Nanobody interface edits against an alphaproteobacterial glutamine amidotransferase

Target, a glutamine amidotransferase from Alphaproteobacteria (possibly a single domain of it): MFTLTISDKPIAITNADEEEARELLMSEDFKEDLKYLESEGAPIWDGFATLNVRPATEEEKAEFEGADFDDEEDEDDDEEDGPYIMFLVDVTDPDEADED

Starting nanobody (VHH): EVQLVESGGGVVQPGRSLRLSCAASGFSISHYTMHWVRQAPGKGLEWIGNIYPGGRTDYNPSLKSLVTISRDDSTNTLYLQMNSLRAEDTAIYYCARELSYYTRSGPPPHSAMSWGKGTLVTVSS

A model of the two together, with the target as the first chain:
């Protein structure tokens, strides 16, 4: 597992392998979402702070493994077995009604 | 660099079949839900179907009898087989990669989508 940091703060973790994790977490599409999505009232990434991809710590792996992204899937074992990105910070979408 | 390149489009006569390809690079297509989407001139996007990492497919019910999605993991290529083509199937056809985001405490805000450039299919008599 690999973790994206912004200025050494852990932001997101993925279960992809190293090569794919670097492509996902450093992709232009993901970077645009980091500038769009917010945490604690500000964009997750300001567009300038240093992004880094590193191996996940044991604590970060435990957070990922404790997440419930498969809790209702026991119907078919063909679904959604690919890599995920999980945010390690609270995330809000500024266009969603749940901002209130 | 993540790239999706569609090919196989062109001008075809009604009633013919056509297979589109989507060559992927920078990631393994077997790890993601992959989609085919089309846009007819002057219309919005129309979802055709998807293939899950495990190989299961879902289709737009209105197109299900006419299309088949498959992939070849060894060549990292996604396919769309279209049969019995009609003039209304004229569109730009896109492949797309879906990556779902999750948070520790709530539903995901949205999925990331990476799009190809599209390939034009023109069905003309």
């Amino acid at each position: 597992m690999f973790t994206l940091t912004i200025s050494d703060k852990p932001i997101a973790i993925t279960n992809a392998d190293e090569e794919e994790a670097r492509e996902l977490l450093m992709s232009e599409d993901f970077k645009e979402d980091l500038k769009y999505l917010e945490s604690e009232g500000a964009p997750i990434w300001d567009g300038f702070a240093t992004l880094n991809v590193r191996p996940a710590t044991e604590e970060e792996k435990a957070e990922f493994e404790g997440a419930d992204f498969d809790d209702e899937e026991d119907e078919d074992d063909d679904e959604e077995d690919g890599p995920y990105i999980m945010f390690l910070v609270d995330v809000t979408d500024p266009d969603e009604a749940d901002e209130d | 660099e993540v790239q999706l390149v569609e090919s196989g489009g062109g001008v075809v006569q009604p009633g013919r079949s056509l297979r589109l390809s989507c060559a992927a690079s920078g990631f393994s297509i077997s790890h993601y839900t992959m989609h085919w989407v089309r846009q007819a001139p002057g219309k919005g996007l129309e979802w055709i179907g998807n293939i899950y990492p495990g190989g299961r497919t879902d289709y737009n019910p209105s197109l299900k009898s006419l299309v088949t999605i498959s992939r070849d993991d060894s060549t990292n290529t996604l396919y769309l087989q279209m049969n019995s083509l009609r003039a209304e199937d004229t569109a730009i056809y896109y492949c797309a990669r879906e990556l779902s985001y999750y948070t520790r405490s709530g539903p995901p805000p949205h999925s990331a989508m990476s799009w190809g450039k599209g390939t034009l299919v023109t069905v003309s008599s």

The site centres on a target strand containing Ile85, Met86 and Phe87. Nearby helices supply hydrophobic Leu24 and Phe30, along with acidic Glu20, Asp29 and Asp33. In the starting binder, CDR3 pairs with the strand through the backbone of Tyr102, while Arg104 forms salt bridges with target Glu63 and Asp90. In CDR1, His31 and Tyr32 hydrogen-bond to target Glu20.

All structures and binding outcomes here are computed, and none is measured. Numbering is sequential along each chain and follows no antibody scheme. Every edit is in the binder, and each trial is compared with the parent sequence, meaning the best design up to that point.

1. Together, p.Arg97Trp and p.Pro109Trp are predicted to leave binding about the same. At the base of CDR3, Arg97 only grazes target Leu24, whereas tryptophan rests against it. Further along the loop, Pro109 contacts target Leu37 and Val91, and its replacement keeps only Val91. A gain and a loss may be cancelling out. Neither edit is kept.

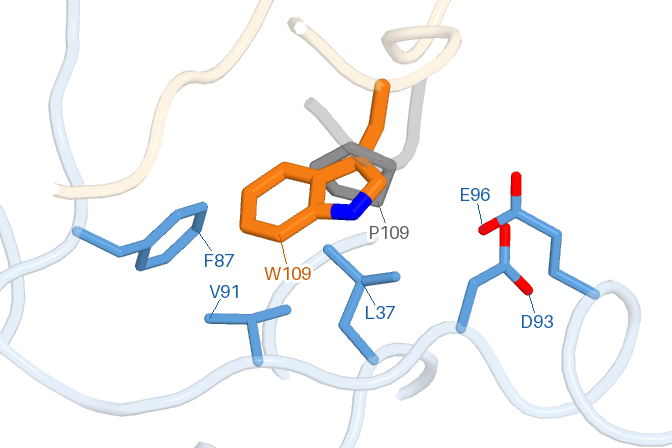
The p.Pro109Trp edit, with the old side chain in gray, the new one in orange, and target Leu37, Phe87, Val91, Asp93 and Glu96 in blue. These views use one predicted model apiece and draw its polar contacts as dashes; a bond that most other predictions lack is treated as absent in the text.

2. The pair p.Tyr32Val and p.Leu99Phe is predicted to weaken binding. In the parent sequence, Tyr32 hydrogen-bonds to target Glu20 and lies against Leu24 and Pro83, while Leu99 in CDR3 meets target Leu24, Tyr84 and Ile85. The variant cannot be placed reliably, so its contacts are unknown. Valine lacks the hydroxyl for that hydrogen bond, and phenylalanine may crowd the strand, but their effects cannot be separated. Both are dropped.

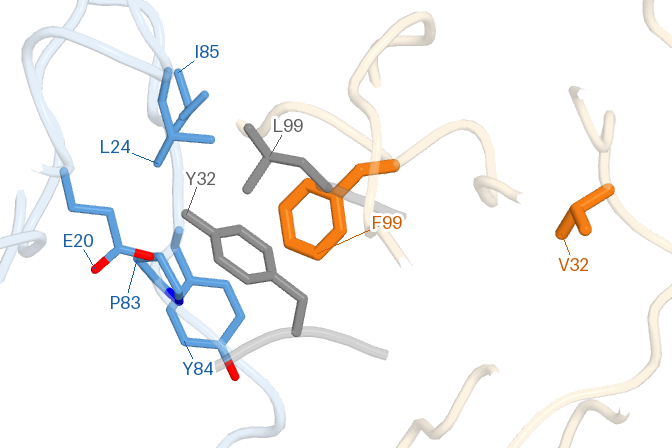
The p.Leu99Phe and p.Tyr32Val edits beside target Glu20, Leu24, Pro83, Tyr84 and Ile85.

3. On its own, p.Ala112Met is predicted to strengthen binding greatly. Ala112 in CDR3 hardly reaches target Asp33, while methionine extends to target Asp29 and Phe30. Its long, flexible, nonpolar side chain probably fills space that alanine leaves empty beside the aromatic ring. Elsewhere, binder Ser100 gains contact with target Tyr84, and binder Pro53 loses target Asp81. This variant becomes the parent sequence.

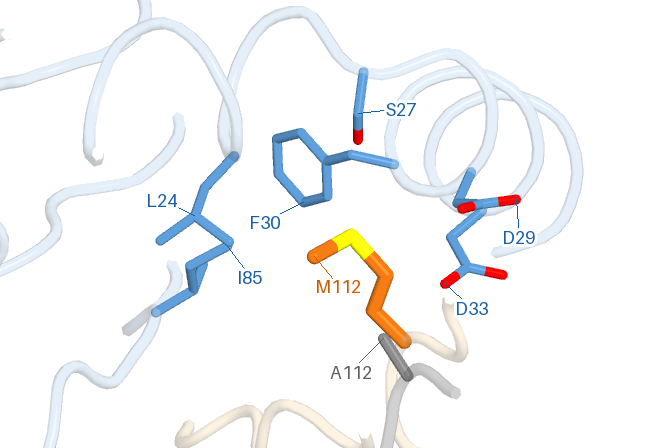
The p.Ala112Met edit among target Leu24, Ser27, Asp29, Phe30, Asp33 and Ile85.

4. Combining p.Ser100Trp with p.His110Asn is predicted to weaken binding sharply. Ser100 in CDR3 touches target Tyr84 and shares a backbone hydrogen bond with Ile85, but tryptophan only brushes those residues. Binder His110 hydrogen-bonds to target Asp33 and Asp93 and sits against Tyr36 and Leu37; asparagine trades all this for a hydrogen bond to target Glu96. Binder Pro109 and Met112 also lose contacts, although Tyr101 gains target Leu37. Either edit could be unseating the loop, and neither is retained.

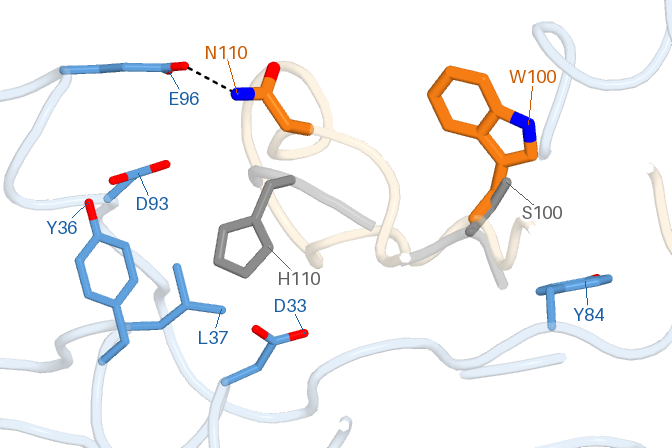
The p.His110Asn and p.Ser100Trp edits with target Asp33, Tyr36, Leu37, Tyr84, Asp93 and Glu96.

5. With p.Phe27Tyr and p.Arg97Lys, binding is predicted to weaken greatly. Phe27 in CDR1 makes only glancing contact with target Glu20, while Arg97 forms a salt bridge with target Glu23 in this parent sequence. No dependable bound arrangement emerges for the variant. Both edits are conservative, and lysine keeps the positive charge, so the old contacts do not explain so large an effect. The parent sequence stands.

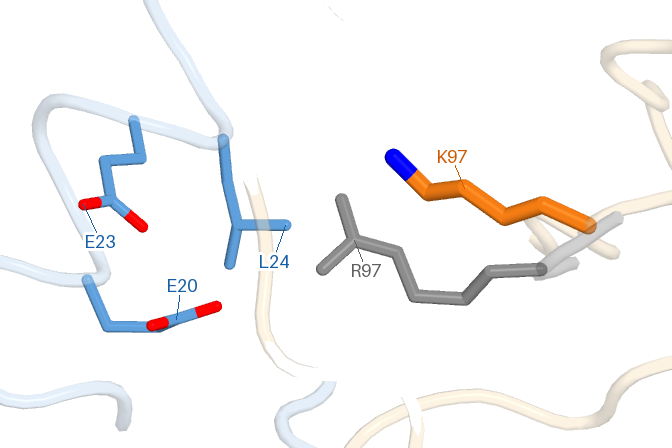
The p.Arg97Lys edit near target Glu20, Glu23 and Leu24.

6. The single edit p.Ser100Asn is predicted to weaken binding substantially. Asparagine keeps serine's contact with target Tyr84 and its backbone bond to Ile85, and even adds a hydrogen bond to the backbone of target Pro83. The losses lie elsewhere: binder Leu99, Tyr102 and Pro109 lose their packing against target Ile85, Met86 and Leu37, respectively, though Met112 gains target Asp33. Satisfying the new amide may shift the loop at the expense of hydrophobic contact. The edit is discarded.

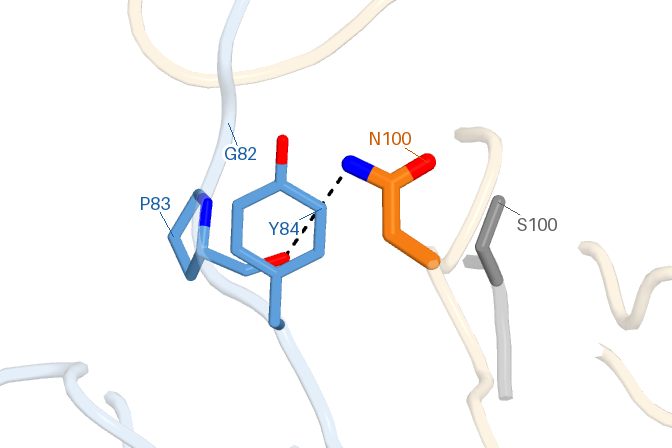
The p.Ser100Asn edit alongside target Gly82, Pro83 and Tyr84.

7. Pairing p.Gly54His with p.Met112Ile is predicted to weaken binding severely. Gly54 in CDR2 skirts target Asp78 and Glu79, and Met112 lies against target Asp29 and Phe30. The variant's position on the target is too uncertain to assign contacts. Isoleucine is shorter than methionine and branches near the backbone, so it may lack the reach, but losing glycine's flexibility could also matter. Neither edit carries forward.

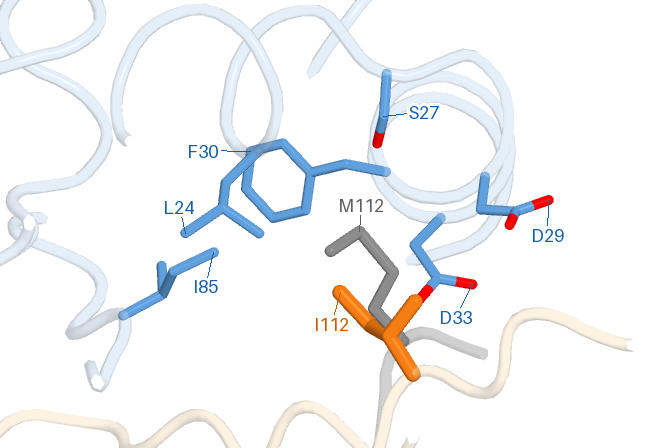
The p.Met112Ile edit with target Leu24, Ser27, Asp29, Phe30, Asp33 and Ile85.

8. The edits p.Tyr32Asp and p.Tyr101Asn are predicted to weaken binding greatly. Tyr32 hydrogen-bonds to target Glu20 and touches Pro83. Tyr101 in CDR3 nestles among target Phe30, Ile85 and Phe87 while hydrogen-bonding to Asp33. There is no trustworthy complex for the variant, but chemistry suggests two problems: aspartate would face a like charge on target Glu20, and asparagine would leave much of the hydrophobic patch uncovered. Both edits are set aside.

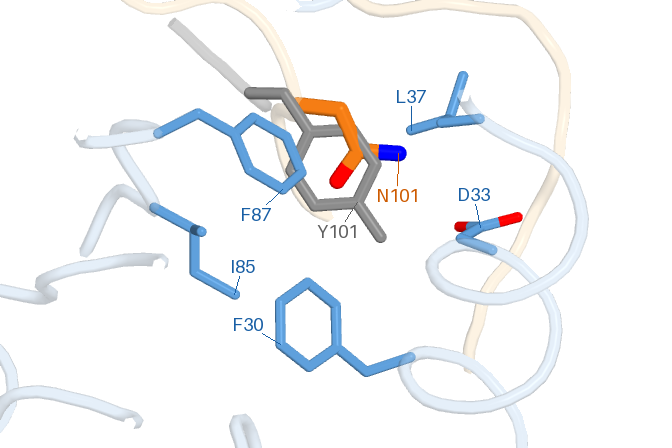
The p.Tyr101Asn edit, with the variant overlaid on the earlier design's pose, among target Phe30, Asp33, Leu37, Ile85 and Phe87.

9. Together, p.Ser105Gly and p.Met112Ile are predicted to weaken binding sharply. Ser105 in CDR3 has only marginal contact with target Asp90, in contrast to the packing of Met112 against target Asp29 and Phe30. Again the variant has no reliable placement. Suspicion falls on the isoleucine shared with trial 7, although glycine could also loosen the loop. The parent sequence is unchanged.

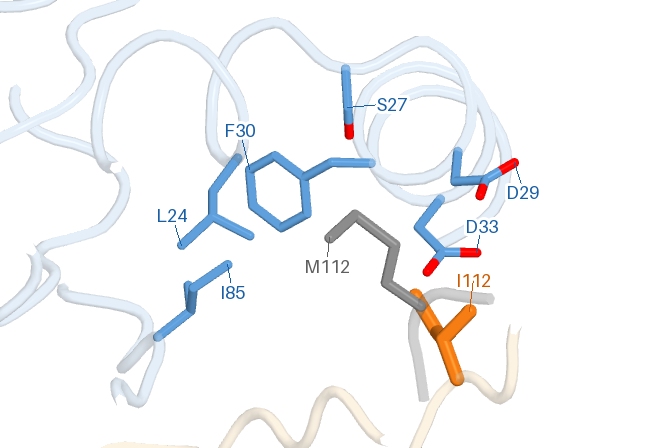
The p.Met112Ile edit beside target Asp29 and Phe30, with Leu24, Ser27, Asp33 and Ile85 also drawn.

10. The combination of p.Leu99Val and p.Pro109Asp is predicted to strengthen binding. Valine keeps leucine's contacts with target Leu24 and Ile85 but gives up Pro83. Position 109 leaves target Leu37 and Val91 and sits against Glu96, a normally unfavorable meeting of negative charges. These local changes do not explain the gain. It may come from adjustments elsewhere, since binder Arg56 gains a salt bridge to target Glu80 and Thr103 reaches target Phe87, although binder Ser100 and His110 lose some contact. Both edits enter the parent sequence.

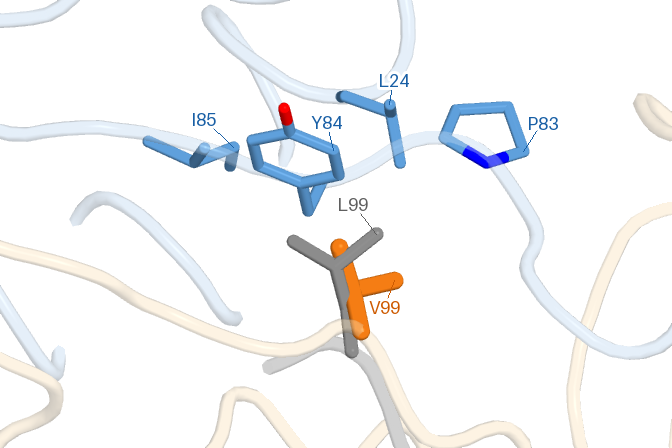
The p.Leu99Val edit next to target Leu24, Pro83, Tyr84 and Ile85.

11. With p.Tyr52Gly, predicted binding is essentially unchanged. Tyr52 in CDR2 leans on target Glu80, while glycine makes no lasting contact. The salt bridge from binder Arg56 to that glutamate also disappears, and His31 gains target Pro83. These contacts with the acidic loop therefore look dispensable, which cautions against crediting the salt bridge for trial 10. Tyr52 stays.

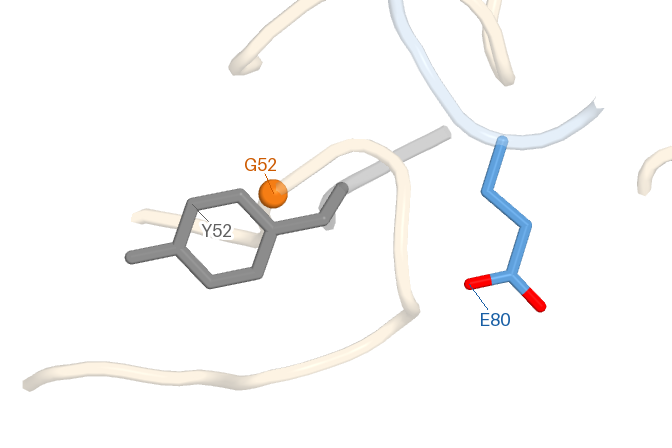
The p.Tyr52Gly edit beside target Glu80.

12. The edit p.Ser100Leu is predicted to make little difference to binding. Serine and leucine both make the backbone hydrogen bond to target Ile85, and elsewhere binder His110 loses its packing against target Asp33. Since leucine is tolerated and the similarly sized asparagine is not, bulk alone is unlikely to explain trial 6. The edit is not adopted.

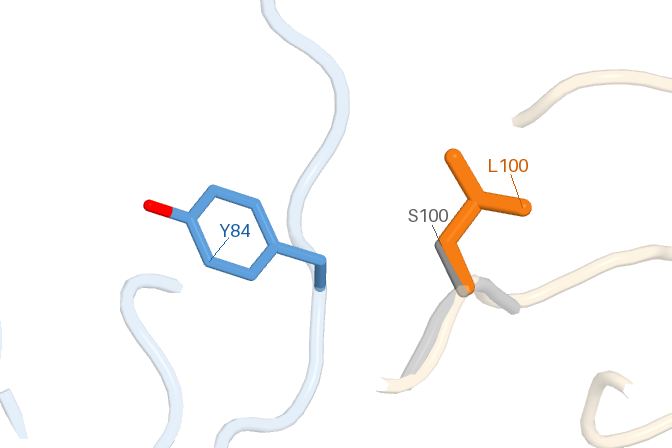
The p.Ser100Leu edit beside target Tyr84.

13. Together, p.Ser100Pro and p.Pro108Leu are predicted to strengthen binding. Pro100 adds contact with target Tyr84 and keeps the backbone bond to Ile85, presumably through its carbonyl, since proline has no amide hydrogen. Pro108 in CDR3 has no persistent partner, whereas leucine reaches target Phe87 and Val91. Binder Tyr101 gains target Leu37 and Met112 gains target Leu24, while Thr103 loses target Phe87. A stiffer backbone at 100 and better hydrophobic coverage at 108 could each contribute. Both edits join the parent sequence.

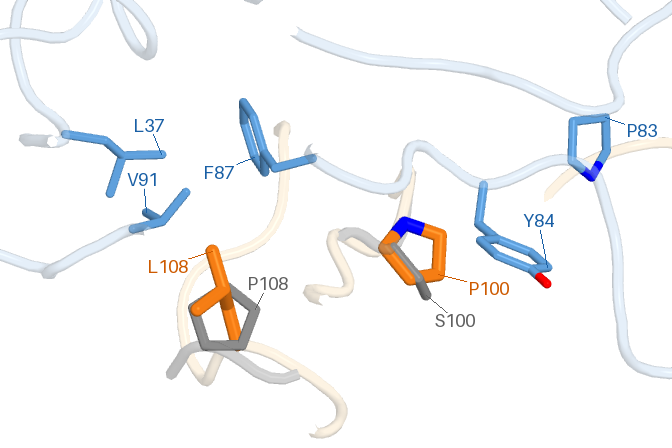
The p.Ser100Pro and p.Pro108Leu edits with target Leu37, Pro83, Tyr84, Phe87 and Val91.

14. Combining p.Thr103Gly with p.Met112Ile is predicted to weaken binding greatly. Thr103 in CDR3 rests on target Val91, while glycine merely skims target Phe69 and Met86. Met112 spans target Leu24, Asp29 and Phe30, but isoleucine retains only Phe30, consistent with its shorter reach. Binder Arg104 and His110 also lose packing against target Glu63 and Leu37, respectively. Either edit could contribute, and both are dropped.

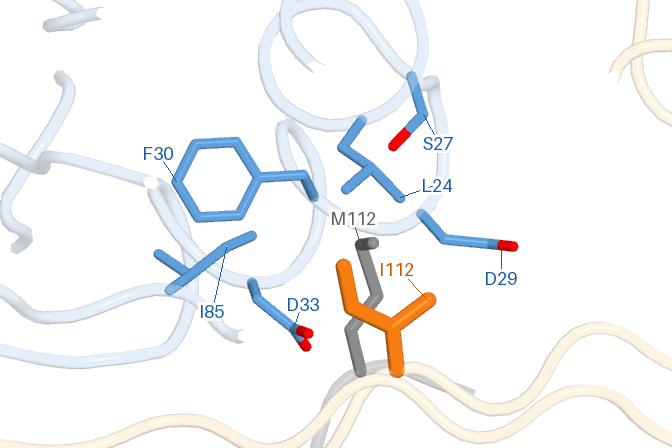
The p.Met112Ile edit amid target Leu24, Ser27, Asp29, Phe30, Asp33 and Ile85.

15. With p.Tyr101Met and p.Met112Tyr, binding is predicted to weaken severely. Methionine at 101 keeps target Phe30 and Phe87 but loses Leu37, Ile85 and the hydrogen bond to Asp33. Tyrosine at 112 keeps methionine's partners, adds target Ile85, and hydrogen-bonds to target Ser27 and the Leu24 backbone. The losses at 101 may outweigh these additions, or the ring at 112 may fit with strain. The parent sequence stands.

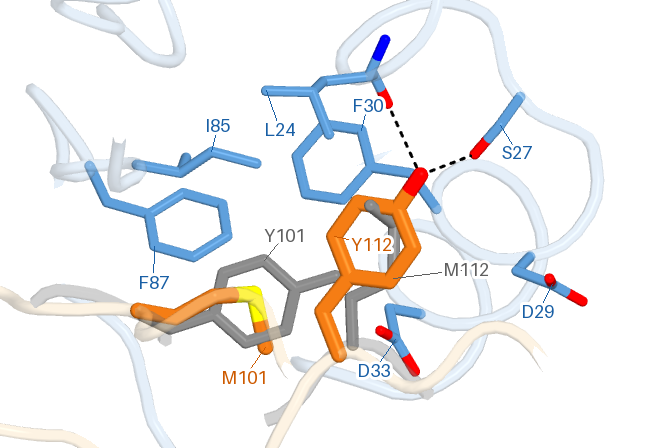
The p.Met112Tyr and p.Tyr101Met edits among target Leu24, Ser27, Asp29, Phe30, Asp33, Ile85 and Phe87.

16. The pair p.Pro53His and p.Tyr101Trp is predicted to weaken binding sharply. Pro53 in CDR2 sits against target Glu80, which histidine scarcely reaches. Tryptophan at 101 keeps target Leu37, Ile85 and Phe87 and adds Val91, but loses Phe30 and Asp33, including the hydrogen bond. Binder Ser28, Tyr102 and Leu108 also lose contacts. The larger ring may be unable to bridge helix and strand as tyrosine does, though its effect is not isolated. Neither edit is kept.

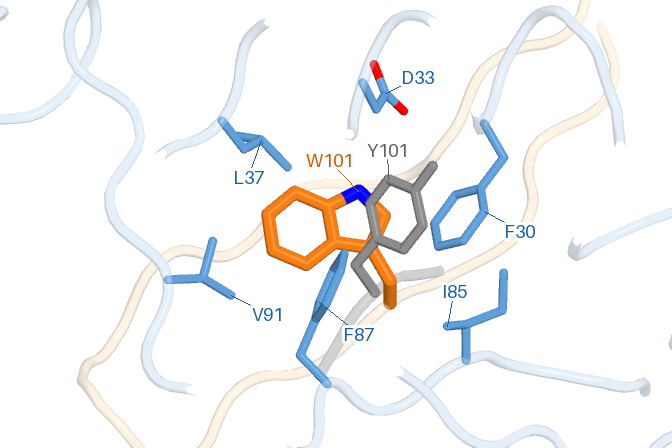
The p.Tyr101Trp edit with target Phe30, Asp33, Leu37, Ile85, Phe87 and Val91.

The best design overall is the one from trial 13: EVQLVESGGGVVQPGRSLRLSCAASGFSISHYTMHWVRQAPGKGLEWIGNIYPGGRTDYNPSLKSLVTISRDDSTNTLYLQMNSLRAEDTAIYYCAREVPYYTRSGPLDHSMMSWGKGTLVTVSS

It carries p.Leu99Val, p.Ser100Pro, p.Pro108Leu, p.Pro109Asp and p.Ala112Met, all in CDR3. It is predicted to bind far more strongly than the start, and its interface is modelled with confidence.

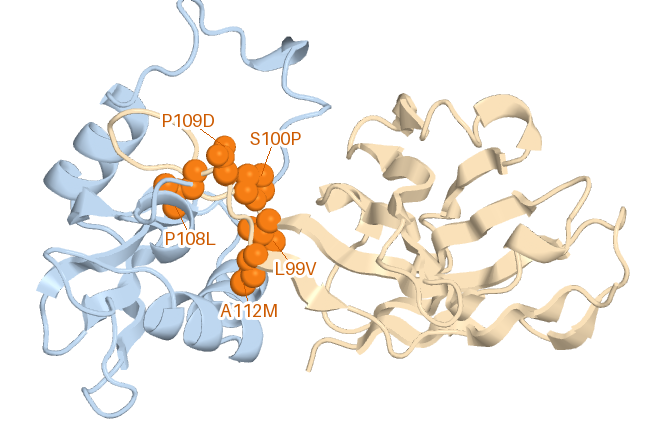
The whole final complex, with the target in pale blue, the binder in pale orange, and side chains that differ from the start as orange spheres.

The predictions favor a CDR3 that pairs with the target strand through the backbones of positions 100 and 102 and covers the hydrophobic surface beside it. The clearest side-chain preference is for long, flexible methionine at 112, the only improvement isolated by a single edit. Tyrosine appears to suit 101 because it combines a ring against target Phe30, Ile85 and Phe87 with a hydrogen bond to Asp33. Compact Val99, rigid Pro100 and hydrophobic Leu108 are also favored, as is Asp109, but the evidence for each comes from paired edits.

Around this core, the favored design meets the target's acidic residues with hydrogen-bond donors and positive charges. Binder His31 and Tyr32 engage target Glu20, Arg97 meets target Glu23, Arg104 bridges target Glu63 and Asp90, His110 bonds to target Asp33, and Ser114 bonds to target Asp29. Binder positions 52 and 109 look more permissive.

The predictions argue directly against asparagine at 100. Paired edits also advise against isoleucine at 112 and against replacing Tyr32, Tyr101 or His110. An added hydrogen bond or a bigger side chain is not enough to improve predicted binding here, so check what the rest of CDR3 gives up to accommodate it.